The target is a redoxin domain-containing protein from Bacteroidota.

Target sequence: MKTARNFTFRMLMILFAIPVLAGKNPDRIPRMDFDTFESLLHKDNDTLYIVNFWATWCKPCVKELPDFEKIRTEYNGQKVSVLLVSLDFPNKHEELLIPFVDKNNLQSEVIHLIDVDANKWIDKVSSSWSGAIPATLIYKGEFRKFHEGQMSYEELKTIVESEK

Starting binder: MEEEEVKELVEEVLKDAKVIREIKSKDEDGWKSYALEVEYKDRTYYFLLEEDPDGNLYVEEVEYEDLR

Backbone model:
């Protein structure tokens, strides 16, 4: 028996606010297809790369962002890099993503991955990935660890101290 | 667009659409989210759907653009 499906529509309330034009620059957050993005997952140097996949609509993603920012701040000037990869819809770049990054004062590097063929590239990130977010790839040289789910500051710090 | 009209649209599209991207999430309260990009009748639709722990589905957002 099919379960009852309830649909709740939320009306988007657009507040008419003039002038709010100066604070938005869409070029600040690069938009990439996967072919362009893929090289960021395979840099061959002595830096530990932390690559977090998130979206503004993803509550557990948003909840963990401060822990990634704390790592970024604590290891500033060391060979540890934090990259926040947004999977928000392509048409939400200027409306939601840019304002979200500003409002939350995110200091880590942010990119917007807009490749439409997710089934093609998800396995290339990790064969174990179901496509669920949050998800984090951590790599340095031959070390490579993929985690699907939230990661705490303590979990991140343990890995960073072990592999930096 | 009215709530009933949105529900009918989502149901119509998802019956026959080609899903081109699905990103999902589950929060600690058991709610699930689905961000779907689907192609249907010369449009790309963007659906953000929420599912409560009992399996009831809610449409949080519907947008579309014409295919180019």
């Amino acid at each position: 028996m099919k379960t009852a499906r309830n649909f709740t529509f939320r009306m988007l309330m657009i507040l008419f606010a003039i002038p709010v034009l100066a604070g938005k620059n869409p070029d600040r957050i690069p938009r990439m297809d996967f072919d362009t993005f893929e090289s960021l997952l395979h840099k061959d140097n002595d830096t530990l790369y932390i690559v977090n996949f998130w979206a503004t609509w993803c509550k557990p993603c948003v909840k963990e962002l401060p822990d990634f920012e704390k790592i970024r701040t604590e290891y500033n000037g060391q060979k540890v890099s934090v990259l926040l990869v947004s999977l928000d819809f392509p048409n939400k770049h200027e409306e939601l993503l840019i304002p979200f990054v500003d409002k939350n004062n995110l200091q880590s590097e942010v990119i917007h991955l807009i490749d439409v063929d997710a089934n093609k590239w998800i396995d290339k990130v990790s064969s174990s990935w179901s496509g669920a977010i949050p998800a984090t790839l951590i790599y340095k040289g031959e070390f490579r660890k993929f985690h699907e789910g939230q990661m705490s500051y303590e979990e991140l710090k343990t890995i960073v101290e072990s592999e930096k | 667009m009215e709530e009933e009209e949105v529900k009918e649209l989502v149901e119509e599209v998802l019956k026959d659409a080609k899903v081109i991207r699905e990103i999902k999430s589950k929060d600690e309260d058991g709610w699930k989210s689905y961000a779907l990009e689907v192609e249907y009748k010369d449009r790309t639709y963007y659906f953000l759907l929420e599912e409560d722990p009992d399996g009831n589905l809610y449409v949080e957002e519907v947008e579309y653009e014409d295919l180019r």

Every structure and outcome described here was predicted computationally, and none was measured.

The first candidate, S25R + Y46L, ranked far worse than the starting binder, which remained the parent sequence. Binder S25, on the first strand, had nestled against target W57, C58 and I133, while Y46, on the third, met target F89, P90 and N91. The candidate could not be placed reliably on the target. Arginine may be too large for the serine's niche, though losing the tyrosine ring could also matter.

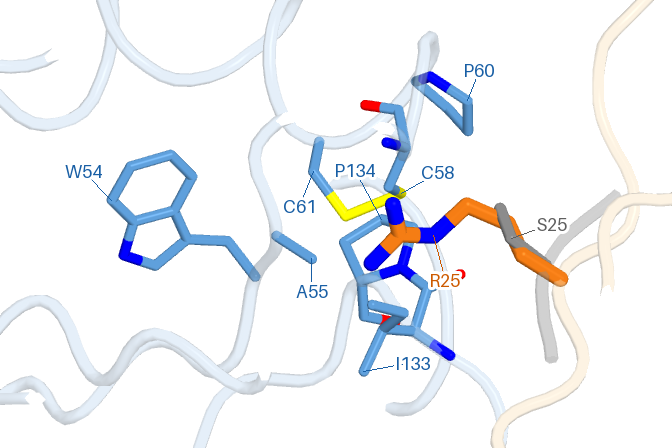
S25R laid onto the parent's pose, with the old side chain gray, the new one orange and target residues, including C58, P60 and I133, blue. Each close-up shows one of several predicted models, with close polar atoms joined by dashes; a bond that most other predictions lack is treated as absent in the text.

L48F + L57F was predicted to weaken binding. On the binder's third strand, residue 48 leaned on target W57 as either leucine or phenylalanine, and binder position 57 had no stable contact in either form. The contacts leave the decline unexplained.

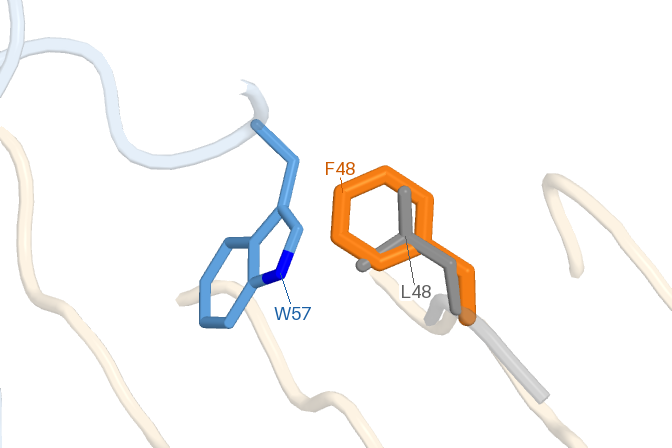
L48F beside target W57.

E3R + E61Q was predicted to be neutral. The binder shifted, its helix residue 3 left target F7, and the salt bridge from its fourth-strand E61 to target K92 gave way to glancing contact with F89 and K92. Neither glutamate appeared essential.

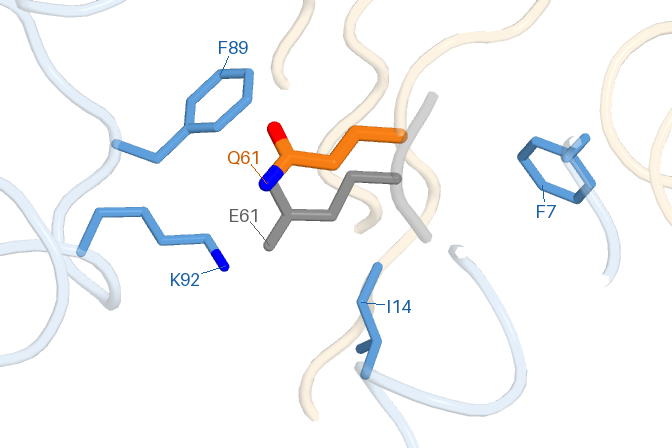
E61Q with target F7, I14, F89 and K92.

With E3A + V59I, the ranking hardly moved. Binder E3 had rested on target F7 and V59 had grazed it, but neither replacement kept a lasting contact, suggesting that F7 offered little grip.

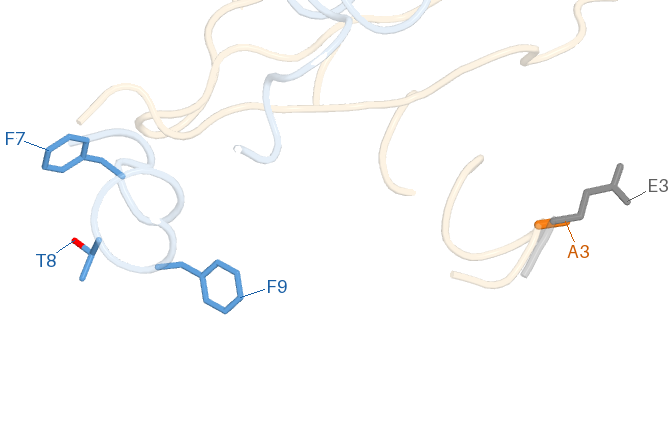
E3A near target F7, T8 and F9.

R21Y + V59W was predicted to bind much more weakly. On the binder's first strand, tyrosine kept arginine's hydrogen bond to the target L87 backbone and its contact with A118, but lay against F89 and V116 instead of L87. Binder W59 only skimmed target T8, and binder Y46 lost target N91. A flexible, charged arginine may suit this spot better than a rigid ring, although the tryptophan could share the blame.

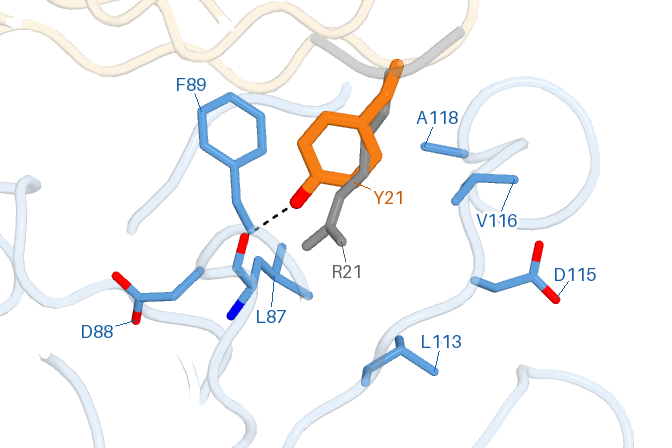
R21Y among target L87, F89, V116 and A118.

S25L + L48I also ranked far worse. Leucine at binder position 25 reached target P60 but lost serine's hydrogen bond to the I133 backbone, while binder I48 stayed on target W57. The binder moved, breaking the salt bridge from its E28 to target K63 and pulling its R21 and S33 off target L87 and W57, respectively. Bulk at position 25 was again a plausible culprit.

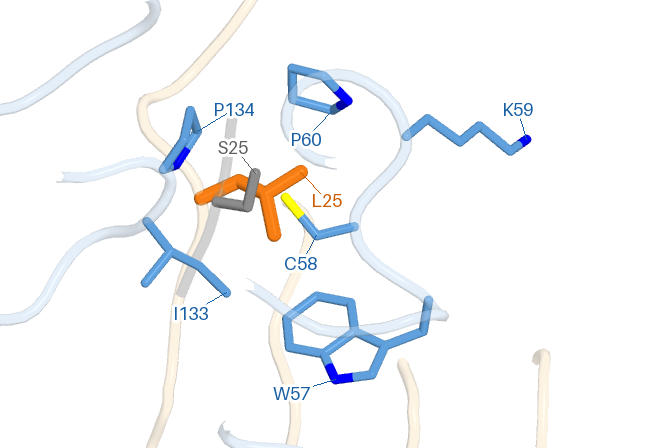
S25L with target W57, C58, P60 and I133.

E37Q + E60D left predicted binding about the same. In a shifted pose, residue 37 on the binder's second strand traded target F89 and P90 for V116, which binder R21 also reached. Binder position 60 lost only a faint touch on target T8.

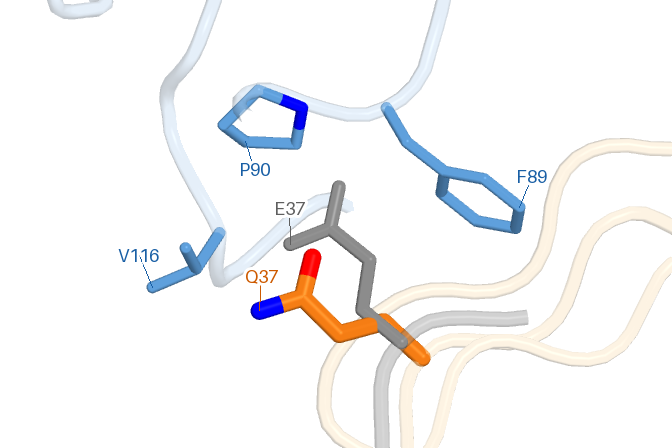
E37Q beside target F89, P90 and V116.

The next candidate, K7R + N56A, ranked level with the parent sequence. Fittingly, neither binder position, one in the helix and one on the fourth strand, engaged the target consistently before or after.

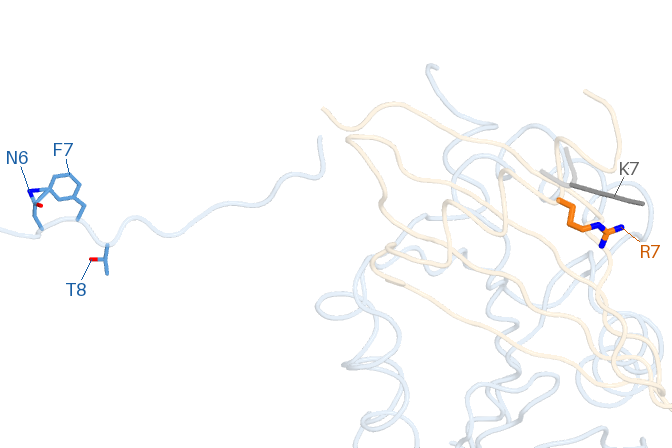
K7R with target N6, F7 and T8.

A35F + L57Y was predicted to be strongly deleterious. Binder A35, on the second strand, had tucked its methyl group against target W57 and F89, whereas binder L57 had no regular partner. No dependable pose emerged, perhaps because a phenyl ring cannot fit where alanine did.

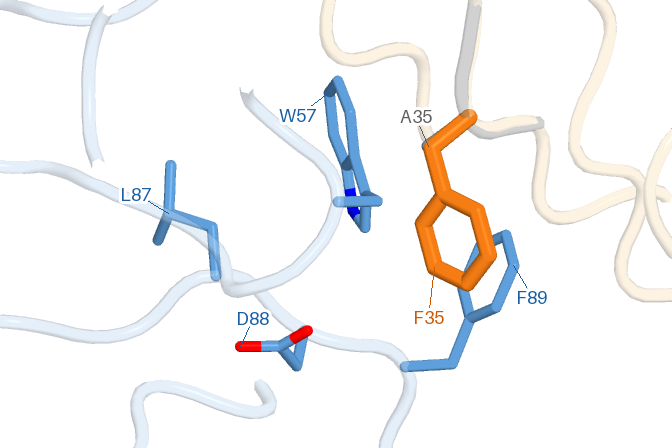
A35F laid onto the parent's pose, with target W57, L87, D88 and F89.

I20L + I23F was predicted to strengthen binding and became the parent sequence. Both swaps lie on the binder's first strand. F23 kept isoleucine's contacts with target W57 and L87 and extended to A118, W121, I122, W129 and G131, suggesting that the ring filled a tryptophan-lined pocket more completely. Binder position 20, previously in only light contact, formed a backbone hydrogen bond with target A118, and binder K24 gained target S130 and G131. Either swap, or both, could account for the gain.

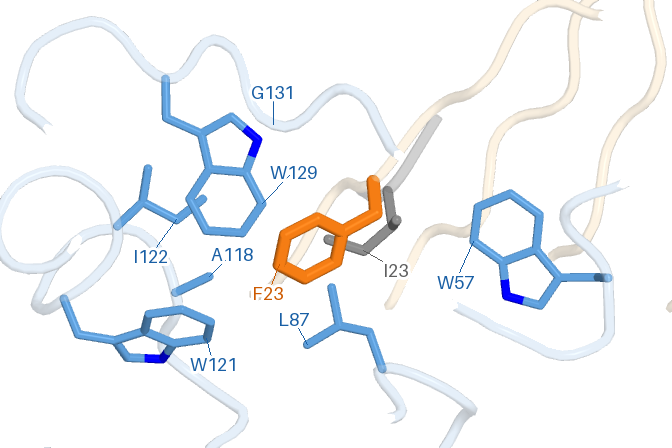
I23F among target W57, L87, W121, I122 and W129.

L20F + A35V ranked far below this new parent. Binder L20 had bonded to the target A118 backbone and binder A35 had sat against target W57 and F89, but the candidate found no convincing pose. Even valine may overcrowd position 35, though the ring at 20 cannot be excluded as the cause.

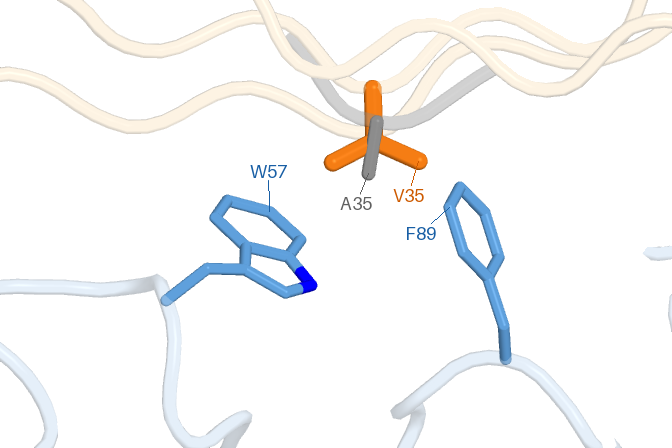
A35V beside target W57 and F89.

For E2P + E61Q, the prediction was neutral. Binder position 2 lost a marginal contact with target F7, and in a shifted pose binder Q61 settled on target F89 in place of the K92 salt bridge. Once more, that charge pair looked dispensable.

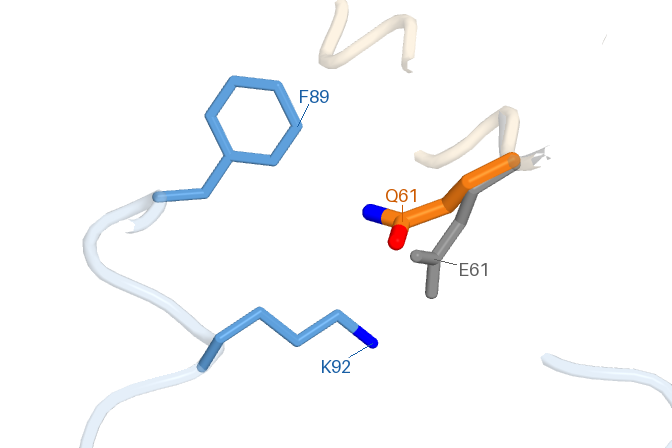
E61Q with target F89 and K92, the old binder laid onto the new pose.

E3Q + S25A ranked about the same as the parent sequence and was not kept. Binder position 3 had no persistent contact either way. Alanine at 25 sat against target C58 and I133 just as serine had, and binder D27 picked up target K59, P60 and a salt bridge to K63. Set beside the arginine and leucine candidates, this suggests that small size matters more at 25 than a hydroxyl.

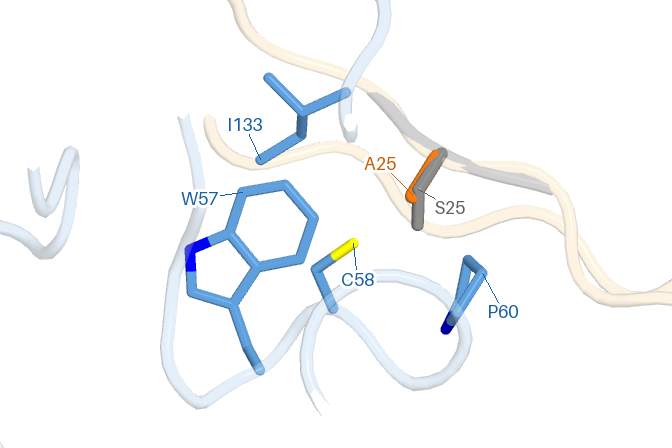
S25A with target W57, C58, P60 and I133.

K24A + D27A made little difference to predicted binding. Alanine at binder position 24 gave up lysine's packing against target S130, G131 and A132 but preserved the backbone hydrogen bonds to G131 and I133, so the main chain probably does the work here. Binder residue 27 stayed at the fringe of target P60.

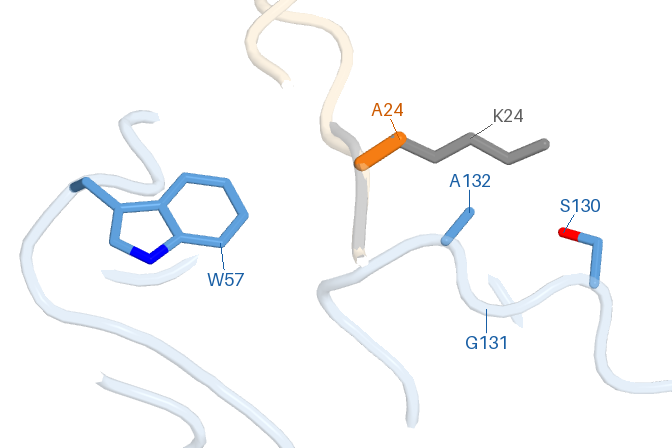
K24A with target W57, S130, G131 and A132.

E22L + E28R was predicted to weaken binding sharply. Reversing the charge at binder loop position 28 replaced the salt bridge to target K63 with one to E155, plus hydrogen bonds to Q150, while binder residue 22 lost a slight contact with target G131. The binder shifted, and despite new contacts elsewhere, its L20 and R21 lost their hydrogen bonds to the target A118 and L87 backbones. The arginine may have drawn the first strand out of place, but its effect was not isolated.

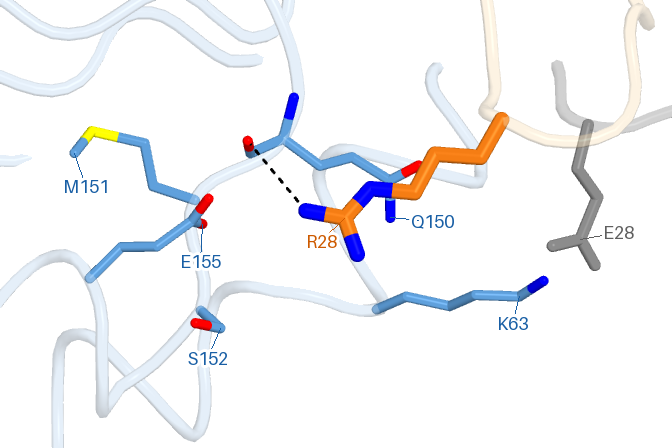
E28R with target K63, Q150 and E155.

E3Q + E37I was predicted to bind more tightly and took over as the parent sequence. Binder E37 had only brushed target F89, P90 and V116, whereas isoleucine pressed against F89 and V116, a nonpolar patch suited to a branched hydrocarbon. Binder L20 also gained target V116, and binder E63 no longer sat near the like-charged target E95, although binder F23 lost target A118. E37I is the likelier contributor, since Q3 had no stable partner and had already appeared in a neutral candidate.

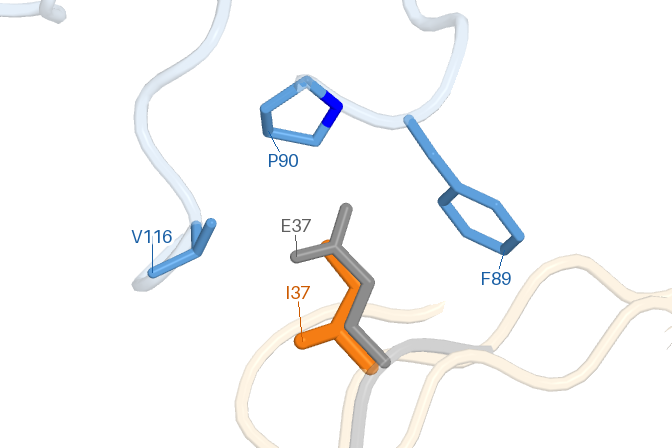
E37I beside target F89, P90 and V116.

K24H + N56E ranked on a par with that parent. Although the pose moved, binder H24 retained the backbone hydrogen bonds to target G131 and I133, as alanine had, and binder position 56 remained uninvolved.

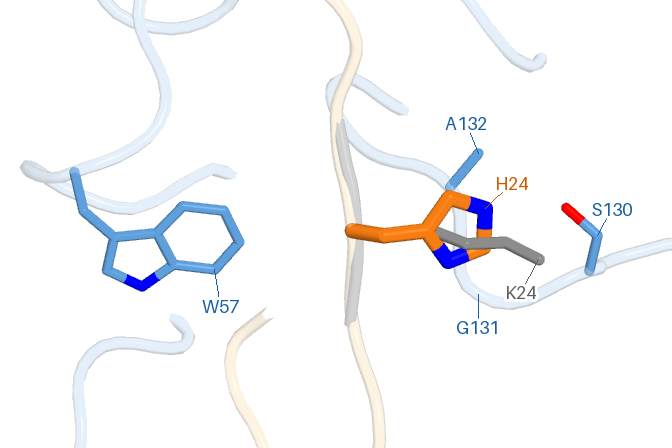
K24H with target W57, S130, G131 and A132, the old binder laid onto the new pose.

L36Y + F47I was predicted to be neutral, leaving the parent sequence in place. These binder residues, on the second and third strands, made only passing contact with target F89 before and after. Side chains alternate faces along a strand, so both probably point away from the target.

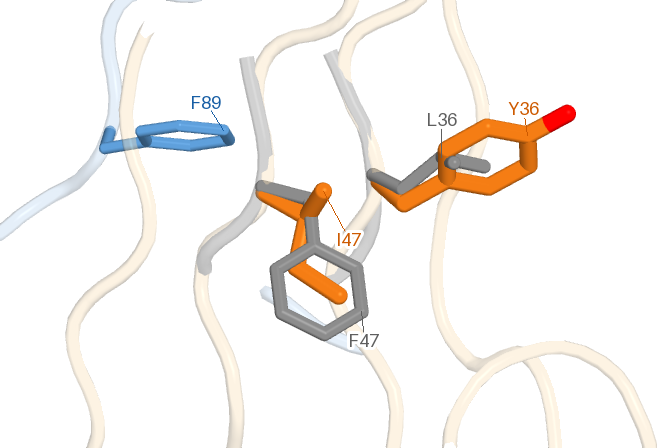
L36Y + F47I with target F89, the old binder laid onto the new pose.

The best design overall carried E3Q + I20L + I23F + E37I. It ranked far better than the starting binder, with a confidently predicted interface.

Final binder: MEQEEVKELVEEVLKDAKVLREFKSKDEDGWKSYALIVEYKDRTYYFLLEEDPDGNLYVEEVEYEDLR

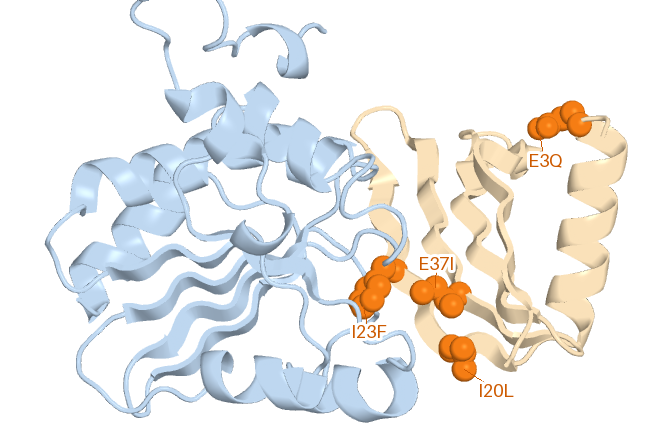
The whole final complex, with the target pale blue, the binder pale orange and side chains that differ from the start as orange spheres.

For this target, the predictions favor a binder whose first strand makes backbone hydrogen bonds from positions 19, 20 and 24 to target N119, A118, G131 and I133. Along that strand, they favor arginine at 21 reaching the target L87 and L113 backbones, phenylalanine at 23 in the pocket lined by target W57, W121 and W129, and serine or alanine at 25. The side chain at 24 can vary.

Across the rest of the binder's sheet, the preferred pattern is alanine at 35 against target W57 and F89, a hydrophobic residue such as isoleucine at 37 against target F89 and V116, and Y46 and L48 covering target F89 and W57. Glutamate at 28 complements target K63, while the charge at 61 appears optional. The changes to avoid, each inferred from paired swaps, are added bulk at 25 or 35, a positive charge at 28, and possibly aromatic rings at 20, 21 or 48.